Shaping a nanobody against a Clostridioides difficile oxidoreductase

How can a binder cover a greasy surface while also satisfying its polar backbone? This site, on an SDR family NAD(P)-dependent oxidoreductase from Clostridioides difficile, sets a leucine-rich strand beside a helix of mixed aromatic and aliphatic residues. The structures and outcomes below all come from computation, not experiment.

Target sequence: MRKVALVVGGGRSLGEYLSKHLAKVGYNVAIADLNEDNAKKVAEEIKTEFGCKSVGYGCNAIDERQVISTVKAIENDFDRIDLLVYNAGVAVSNKLTDFGY

Starting nanobody, the first lead: EVQLVESGGGLVQPGGSLRLSCAASGRTSSTILMGWYRQAPGKGRELVAGIFVLDDSTGYADSVKGRFTISRDNAKNTLYLQMNSLRPEDTAVYYCAFYPSTKRPNIIVLPQYWGQGTLVTVSS

Modelled complex:
């Protein structure tokens, strides 16, 4: 089963680069960004360029309810999370650890 | 367990250069991605540069592209950040982070390992 990476802040700048590179090296990529349209655009580009699974999510990473909802949506869509790349100026990684990721 | 120790920070004038080092010890053999974060006073931490272990490809935040270079020395288990053309806006505590990789669906929360940071002050 192909490994899954979640990139927080993955819809722009360095996060976009990291998302695309993870796809290149063999990950399916979930992209969370405050700007949902940017996350979806990067996900579509990944699918087109690398032919792997990618889905974009709008998520305000400092809002615990949105983080929980987003993680559940990713789990539903991908069944697993193997790698978390934190690229936002917030401490969202502790919340994801609390859910066993 | 991985221990990370940053060094190389200091006071430097605008336009100057510094080279940060991050020495890693412990079990680092499963690392897939290494990165440098920074935290300015009153701000959250942001990832400024990353390097992928398998192919050494690198990525940079827009604010540092062309000025900062991430590199590593696999033999010494050391990550570097060469910072050129420093600006007052680069003033921050700089942290390295190592992102483990797994062959199985282990839960990985990144960054999993942080150092204490090294302070970079850019001021005249």
């Amino acid at each position: 089963m192909r490994k899954v990476a979640l990139v927080v802040g993955g819809g722009r700048s360095l996060g976009e680069y990291l998302s695309k590179h993870l796809a290149k090296v063999g990950y399916n990529v979930a992209i969370a960004d405050l700007n949902e349209d940017n996350a979806k655009k990067v996900a579509e580009e990944i699918k087109t360029e690398f032919g792997c699974k990618s889905v974009g999510y709008g998520c305000n990473a400092i809002d615990e309810r949105q983080v929980i909802s987003t993680v559940k949506a990713i789990e539903n869509d991908f069944d697993r999370i193997d790698l978390l790349v934190y690229n936002a100026g917030v401490a969202v990684s502790n919340k994801l650890t609390d859910f066993g990721y | 367990e991985v221990q990370l120790v940053e060094s190389g920070g200091g006071l430097v004038q605008p336009g100057g250069s510094l080279r940060l080092s991050c020495a890693a010890s412990g079990r680092t053999s499963s690392t897939i991605l290494m990165g440098w974060y920074r935290q300015a006073p009153g701000k959250g931490r942001e990832l400024v540069a990353g390097i992928f272990v398998l192919d050494d490809s690198t990525g940079y935040a827009d604010s540092v592209k062309g000025r900062f270079t991430i590199s590593r020395d696999n033999a010494k288990n050391t990550l570097y950040l060469q910072m050129n053309s420093l600006r007052p806006e680069d003033t921050a505590v700089y942290y390295c982070a190592f992102y483990p990789s797994t062959k199985r669906p282990n839960i990985i929360v990144l960054p999993q390992y942080w150092g204490q940071g090294t302070l970079v002050t850019v001021s005249s």

Numbering runs sequentially along each chain, not by an antibody scheme. Changed residues always belong to the binder.

Problem. CDR3 Pro105 rests against target Arg80. How does P105Y affect the favourability of binding?

Solution. Predicted favourability goes down, and the mutant has no reliable pose. Proline's rigid ring may help shape the loop.

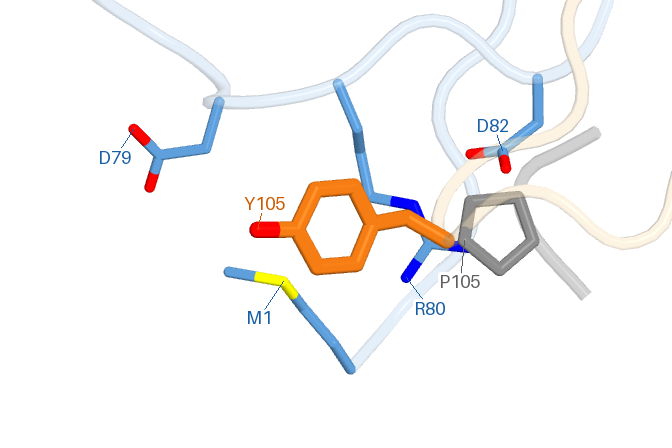
P105Y near target Arg80 and Asp82, with the old side chain gray, the new one orange and target residues blue. Here and below, any dashes link polar atoms that lie close in one sampled model; a bond that most other predictions lack is treated as absent in the text.

Problem. In CDR3, Arg104 grazes target Asp82 and Pro111 has no lasting contact. How does R104P with P111V compare with the current lead?

Solution. It is predicted to underperform, with uncertain placement. Such sparse contacts explain little, though adding one proline and removing another could distort the loop.

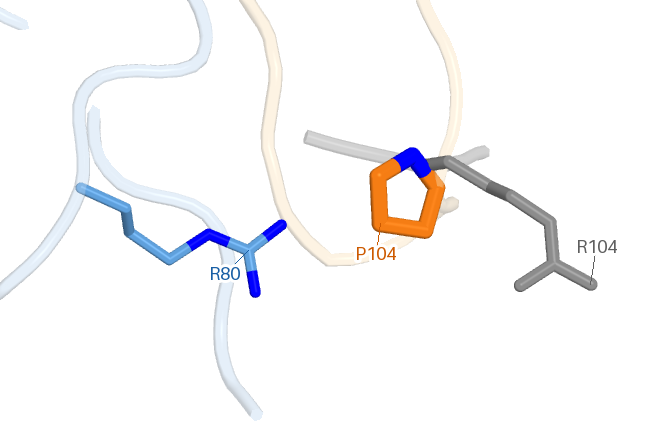
R104P near target Arg80.

Problem. In CDR2, Asp55 hydrogen-bonds to target His21, and Ser57 to target Tyr17 and His21. Where does D55K with S57T stand?

Solution. Behind the current lead, by prediction, with no settled pose. Lysine cannot replace aspartate as a hydrogen-bond acceptor, but either change could be responsible.

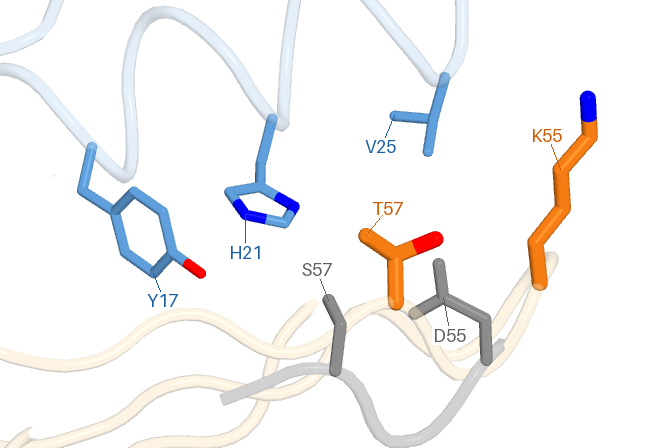
D55K and S57T beside target Tyr17, His21 and Val25.

Problem. CDR1 Leu33 packs against target Val85. In CDR3, Asn106 brushes target Ile81 and Asp82, and Ile108 brushes target Leu84 and Tyr101. Could L33Y, N106H and I108K weaken the interaction?

Solution. Yes, the prediction is weaker, and no dependable pose emerges. Bulk at 33 or charge at 108 may suit these oily surroundings poorly.

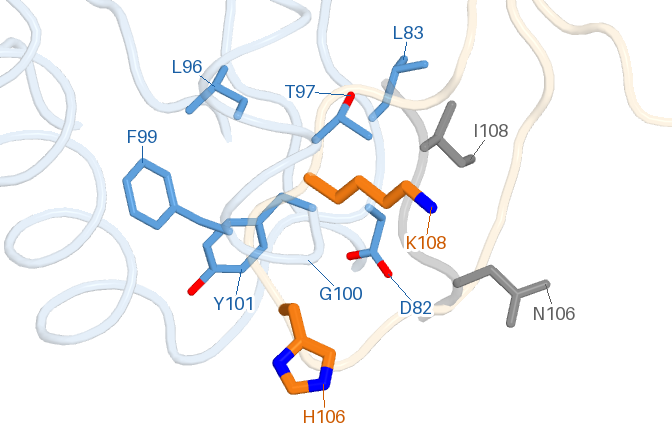
I108K and N106H near target Asp82, Leu83, Leu96 and Tyr101.

Problem. CDR3 Leu110 lies against target Leu84. What does L110T do to binding?

Solution. Computed favourability falls, and the placement becomes unreliable. Threonine, shorter and more polar, probably covers the target leucine less well.

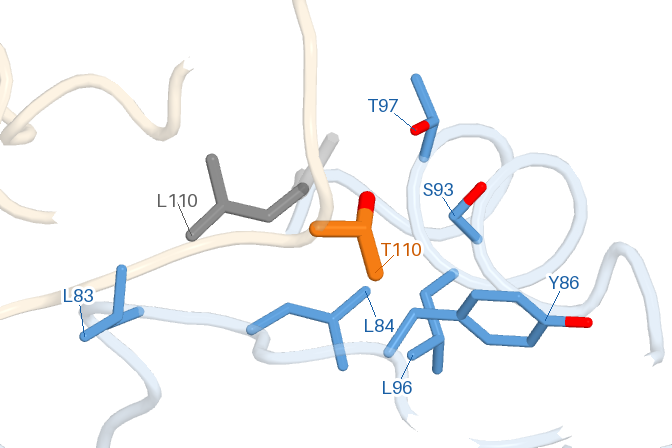
L110T near target Leu84, Tyr86 and Thr97.

Problem. CDR3 Tyr99 packs against target Leu83 and Val85. How does Y99W measure up to the current lead?

Solution. It is predicted to outperform it by far and becomes the lead. Tryptophan keeps both contacts and hydrogen-bonds to the backbone of target Leu84, so the indole plausibly serves both the strand's oily and polar parts. Binder Leu33 now reaches target Leu18, and binder Leu47 forms a backbone bond with target Asn87. Binder Ser57 trades its bond to target His21 for one from its backbone to target Tyr17.

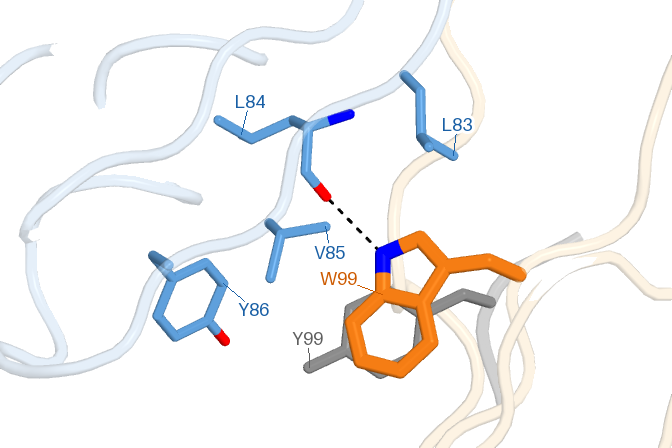
Y99W beside target Leu83, Leu84, Val85 and Tyr86.

Problem. The backbones of CDR2 Thr58 and CDR3 Thr102 hydrogen-bond to target Tyr17 and Lys3 respectively, while Leu110 contacts target Leu84 and Thr97. Where do T58L, T102D and L110W together leave the binder?

Solution. Far behind in predicted binding, without a trustworthy pose. Crowding at 58 or 110 is plausible, though no change is isolated.

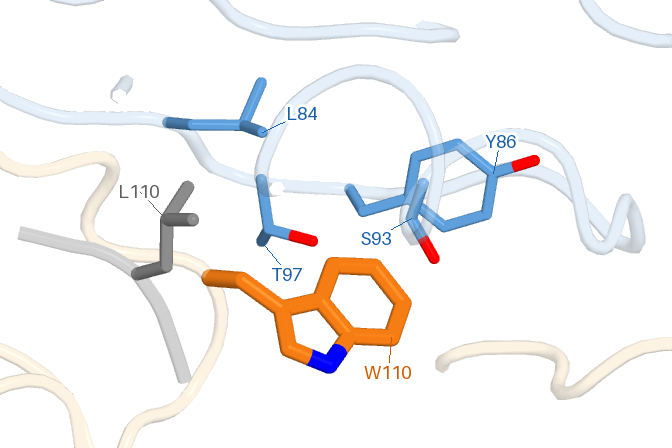
L110W near target Leu84, Tyr86, Ser93 and Thr97.

Problem. Leu33 touches target Leu18, and Trp99 both packs on and hydrogen-bonds to the target strand. Could L33W with W99F weaken binding?

Solution. Yes, it is expected to weaken greatly, and the pose is unresolved. Phenylalanine lacks the indole's hydrogen-bond donor, and tryptophan may overfill position 33.

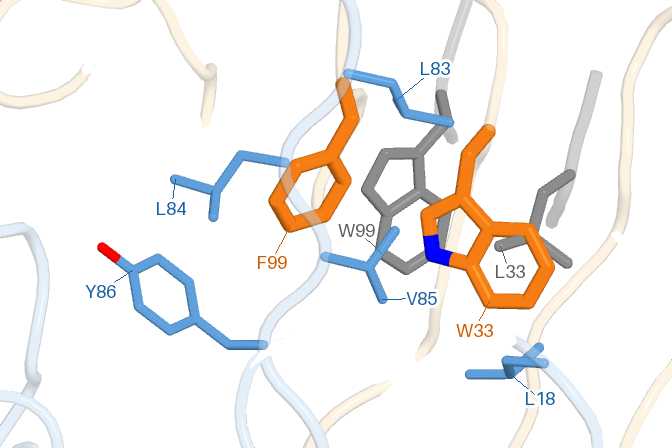
W99F and L33W near target Leu18, Leu83, Leu84 and Val85.

Problem. CDR2 Leu54 packs against target Val25, Thr58 bonds through its backbone to target Tyr17, and Leu110 meets target Leu84 and Thr97. How do L54I, T58S and L110I affect binding?

Solution. Predicted favourability rises, and all three enter the current lead. Ile54 only grazes target Val25, Ser58 keeps the backbone bond, and Ile110 retains target Leu84. Binder Asp62 and Ile108 gain packing on target Ser13 and Leu83 respectively. The binder may seat better overall, but no single change can claim the credit.

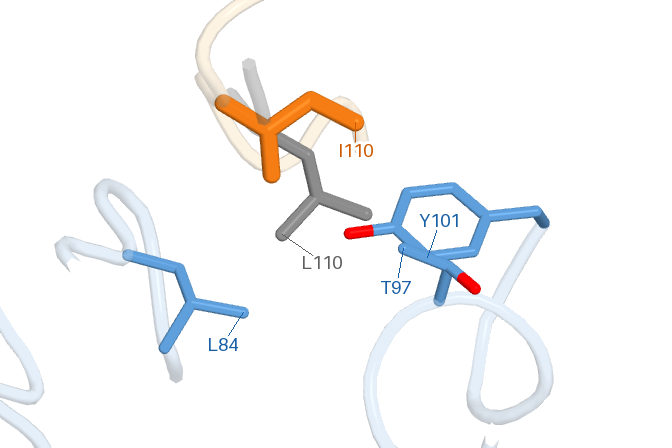
L110I near target Leu84, Thr97 and Tyr101.

Problem. CDR1 Ser29 and CDR3 Arg104 make no steady contact, while Trp99 grips the target strand. How does the mutant S29F, W99Y, R104Y compare?

Solution. It is predicted to underperform the current lead. Phe29 and Tyr104 find no lasting partner, and Tyr99 packs without bonding to target Leu84. The latest packing gains vanish, as does binder Val109's backbone bond to target Asp82. Losing the indole is the likeliest cause, given the earlier Y99W result.

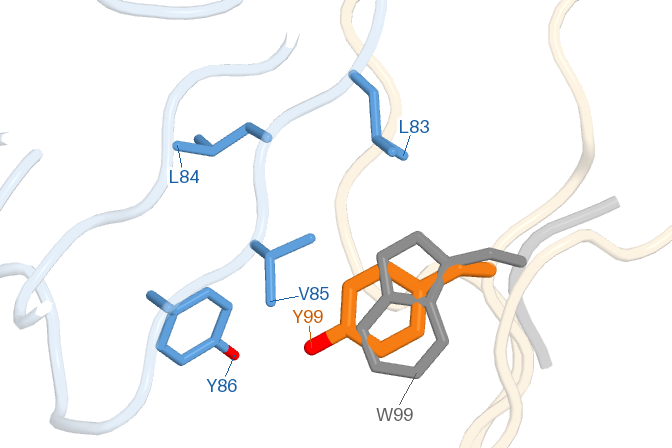
W99Y beside target Leu83, Leu84, Val85 and Tyr86.

Problem. Ser58 hydrogen-bonds through its backbone to target Tyr17. Where does S58W stand against the current lead?

Solution. Far behind, as modelled, with no convincing pose. Leads carry serine or threonine here, while the leucine and tryptophan mutants both fall back, suggesting limited room.

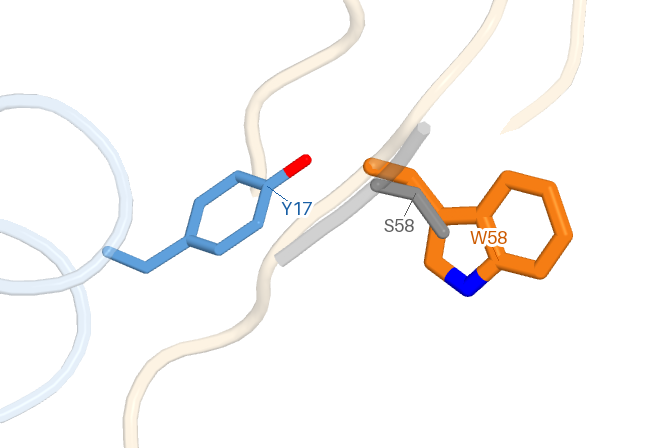
S58W beside target Tyr17.

Problem. CDR1 Ile32 skims target Tyr27 and Leu83. CDR3 Val109 pairs its backbone with target Asp82 and Leu84 and packs against target Leu83. Could I32L with V109G weaken the interaction?

Solution. Yes, a large loss is predicted. Leu32 packs more closely on both partners, but the binder shifts and Gly109 merely brushes target Tyr86. Hydrogen bonds to target Asn87 and Lys3 also disappear. Flexible glycine probably undermines the strand pairing that valine favours.

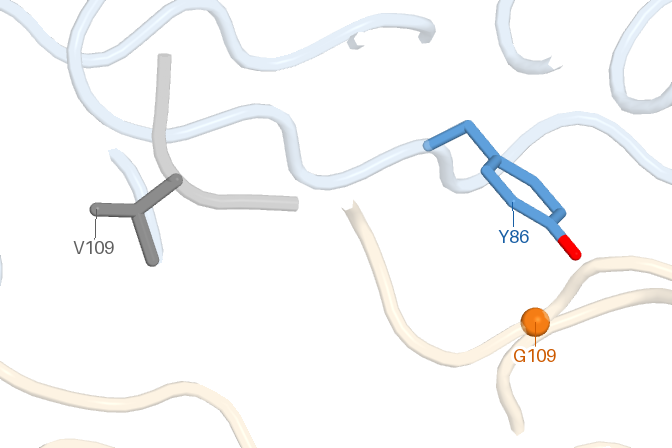
V109G near target Tyr86.

Problem. CDR2 Gly59 lightly touches target Leu14 and Tyr17. How does G59Y affect binding?

Solution. Computed favourability drops sharply, leaving no reliable pose. There may be no space for a side chain against this helix.

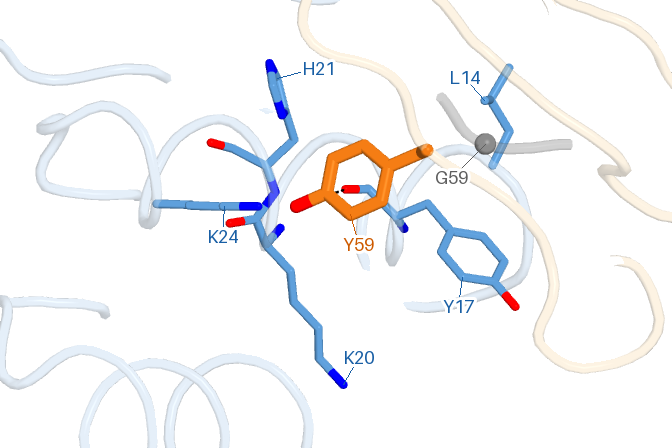
G59Y near target Leu14, Tyr17 and His21.

Problem. Ser57 hydrogen-bonds to target Tyr17 and packs against target His21, while CDR3 Tyr113 has no steady partner. How does S57G with Y113F compare with the current lead?

Solution. It is predicted to outperform it, and both changes are kept. Gly57 barely meets its former partners, and Phe113 grazes target Tyr86. Binder Ile54 and Ile108 gain packing on target Val25 and Leu96 respectively. Better nonpolar packing may outweigh the lost hydrogen bonds, though either change could drive it.

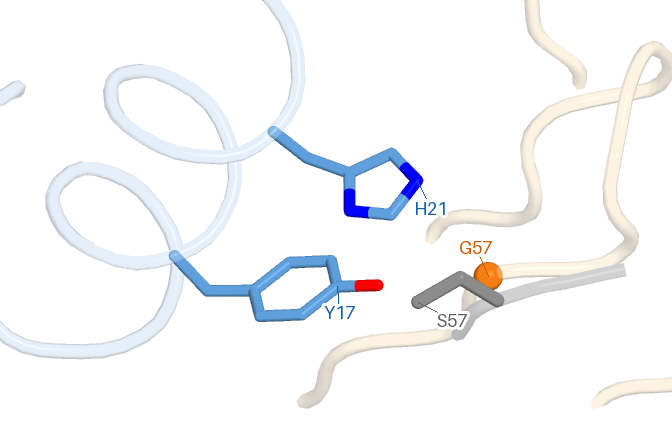
S57G beside target Tyr17 and His21.

Problem. CDR2 Phe52 nestles among target Tyr17, Leu18, His21 and Leu22, and Gly59 skims the same helix. Where does F52H with G59K stand?

Solution. Far behind in the prediction, with its placement in doubt. Histidine may be too polar for this patch, and lysine may crowd the helix.

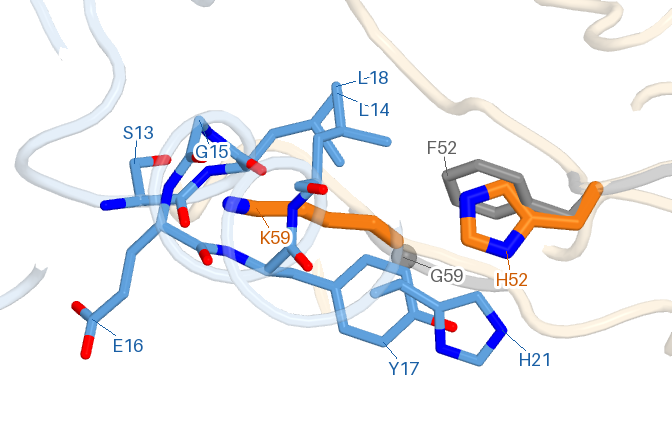
F52H and G59K near target Leu14, Tyr17, Leu18 and His21.

Problem. Gly59 sits by target Leu14 and Tyr17, and Val109 pairs with the target strand. Could G59K with V109L weaken binding?

Solution. Yes, it is expected to weaken markedly, with no firm pose. Every mutant adding a side chain at 59 fares badly, so leucine's own effect is unclear.

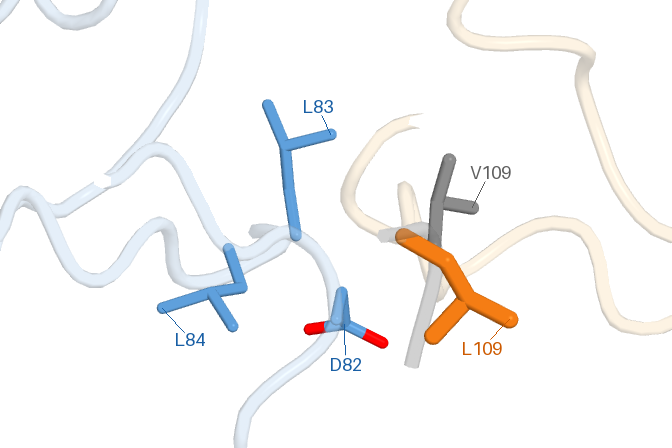
V109L beside target Asp82, Leu83 and Leu84.

Problem. Ile108 contacts target Ile81, Asp82, Leu83, Leu96 and Tyr101, next to the strand-pairing Val109. How do I108L and V109F affect binding?

Solution. Predicted favourability declines. Leu108 packs only against target Leu84, Phe109 has no steady contact, and binder Pro111 leaves target Tyr86. Binder Ile32 gains target Tyr27 and binder Ser101 bonds to target Lys3, apparently too little compensation. The original beta-branched pair probably holds this stretch in strand form better.

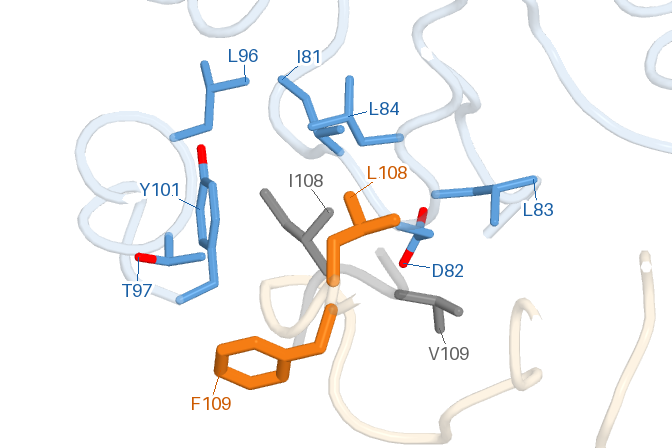
I108L and V109F near target Asp82, Leu83, Leu84, Leu96 and Tyr101.

The best design carries L54I, S57G, T58S, Y99W, L110I and Y113F. It is predicted to bind far better than the start, with a confidently modelled interface.

Final sequence: EVQLVESGGGLVQPGGSLRLSCAASGRTSSTILMGWYRQAPGKGRELVAGIFVIDDGSGYADSVKGRFTISRDNAKNTLYLQMNSLRPEDTAVYYCAFWPSTKRPNIIVIPQFWGQGTLVTVSS

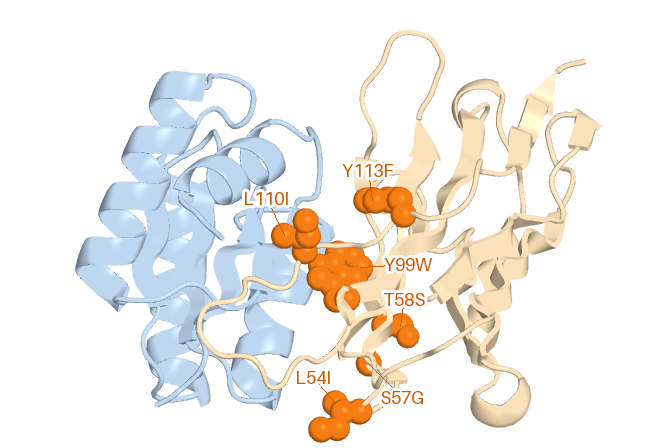
The final complex, with the target pale blue, the binder pale orange and side chains that differ from the start as orange spheres.

What does this target want? Along its strand, the predictions favour binder Trp99, which combines packing with a hydrogen bond to the target backbone, and the branched aliphatic run Ile108, Val109 and Ile110, with Val109 pairing backbone to backbone. Binder framework residues Tyr37, Arg45 and Leu47 extend the hydrogen bonding to target Tyr86, Gly89 and Asn87 respectively.

Against the target helix, the favoured binder has aromatic Phe52, aliphatic Ile54, Asp55 bonding to target His21, and small residues at 57 to 59. The predictions argue against bulk at 58, side chains at 59 and a polar residue at 110. Less certainly, since these changes came in combination, they also discourage aromatics at 33 and replacing Val109.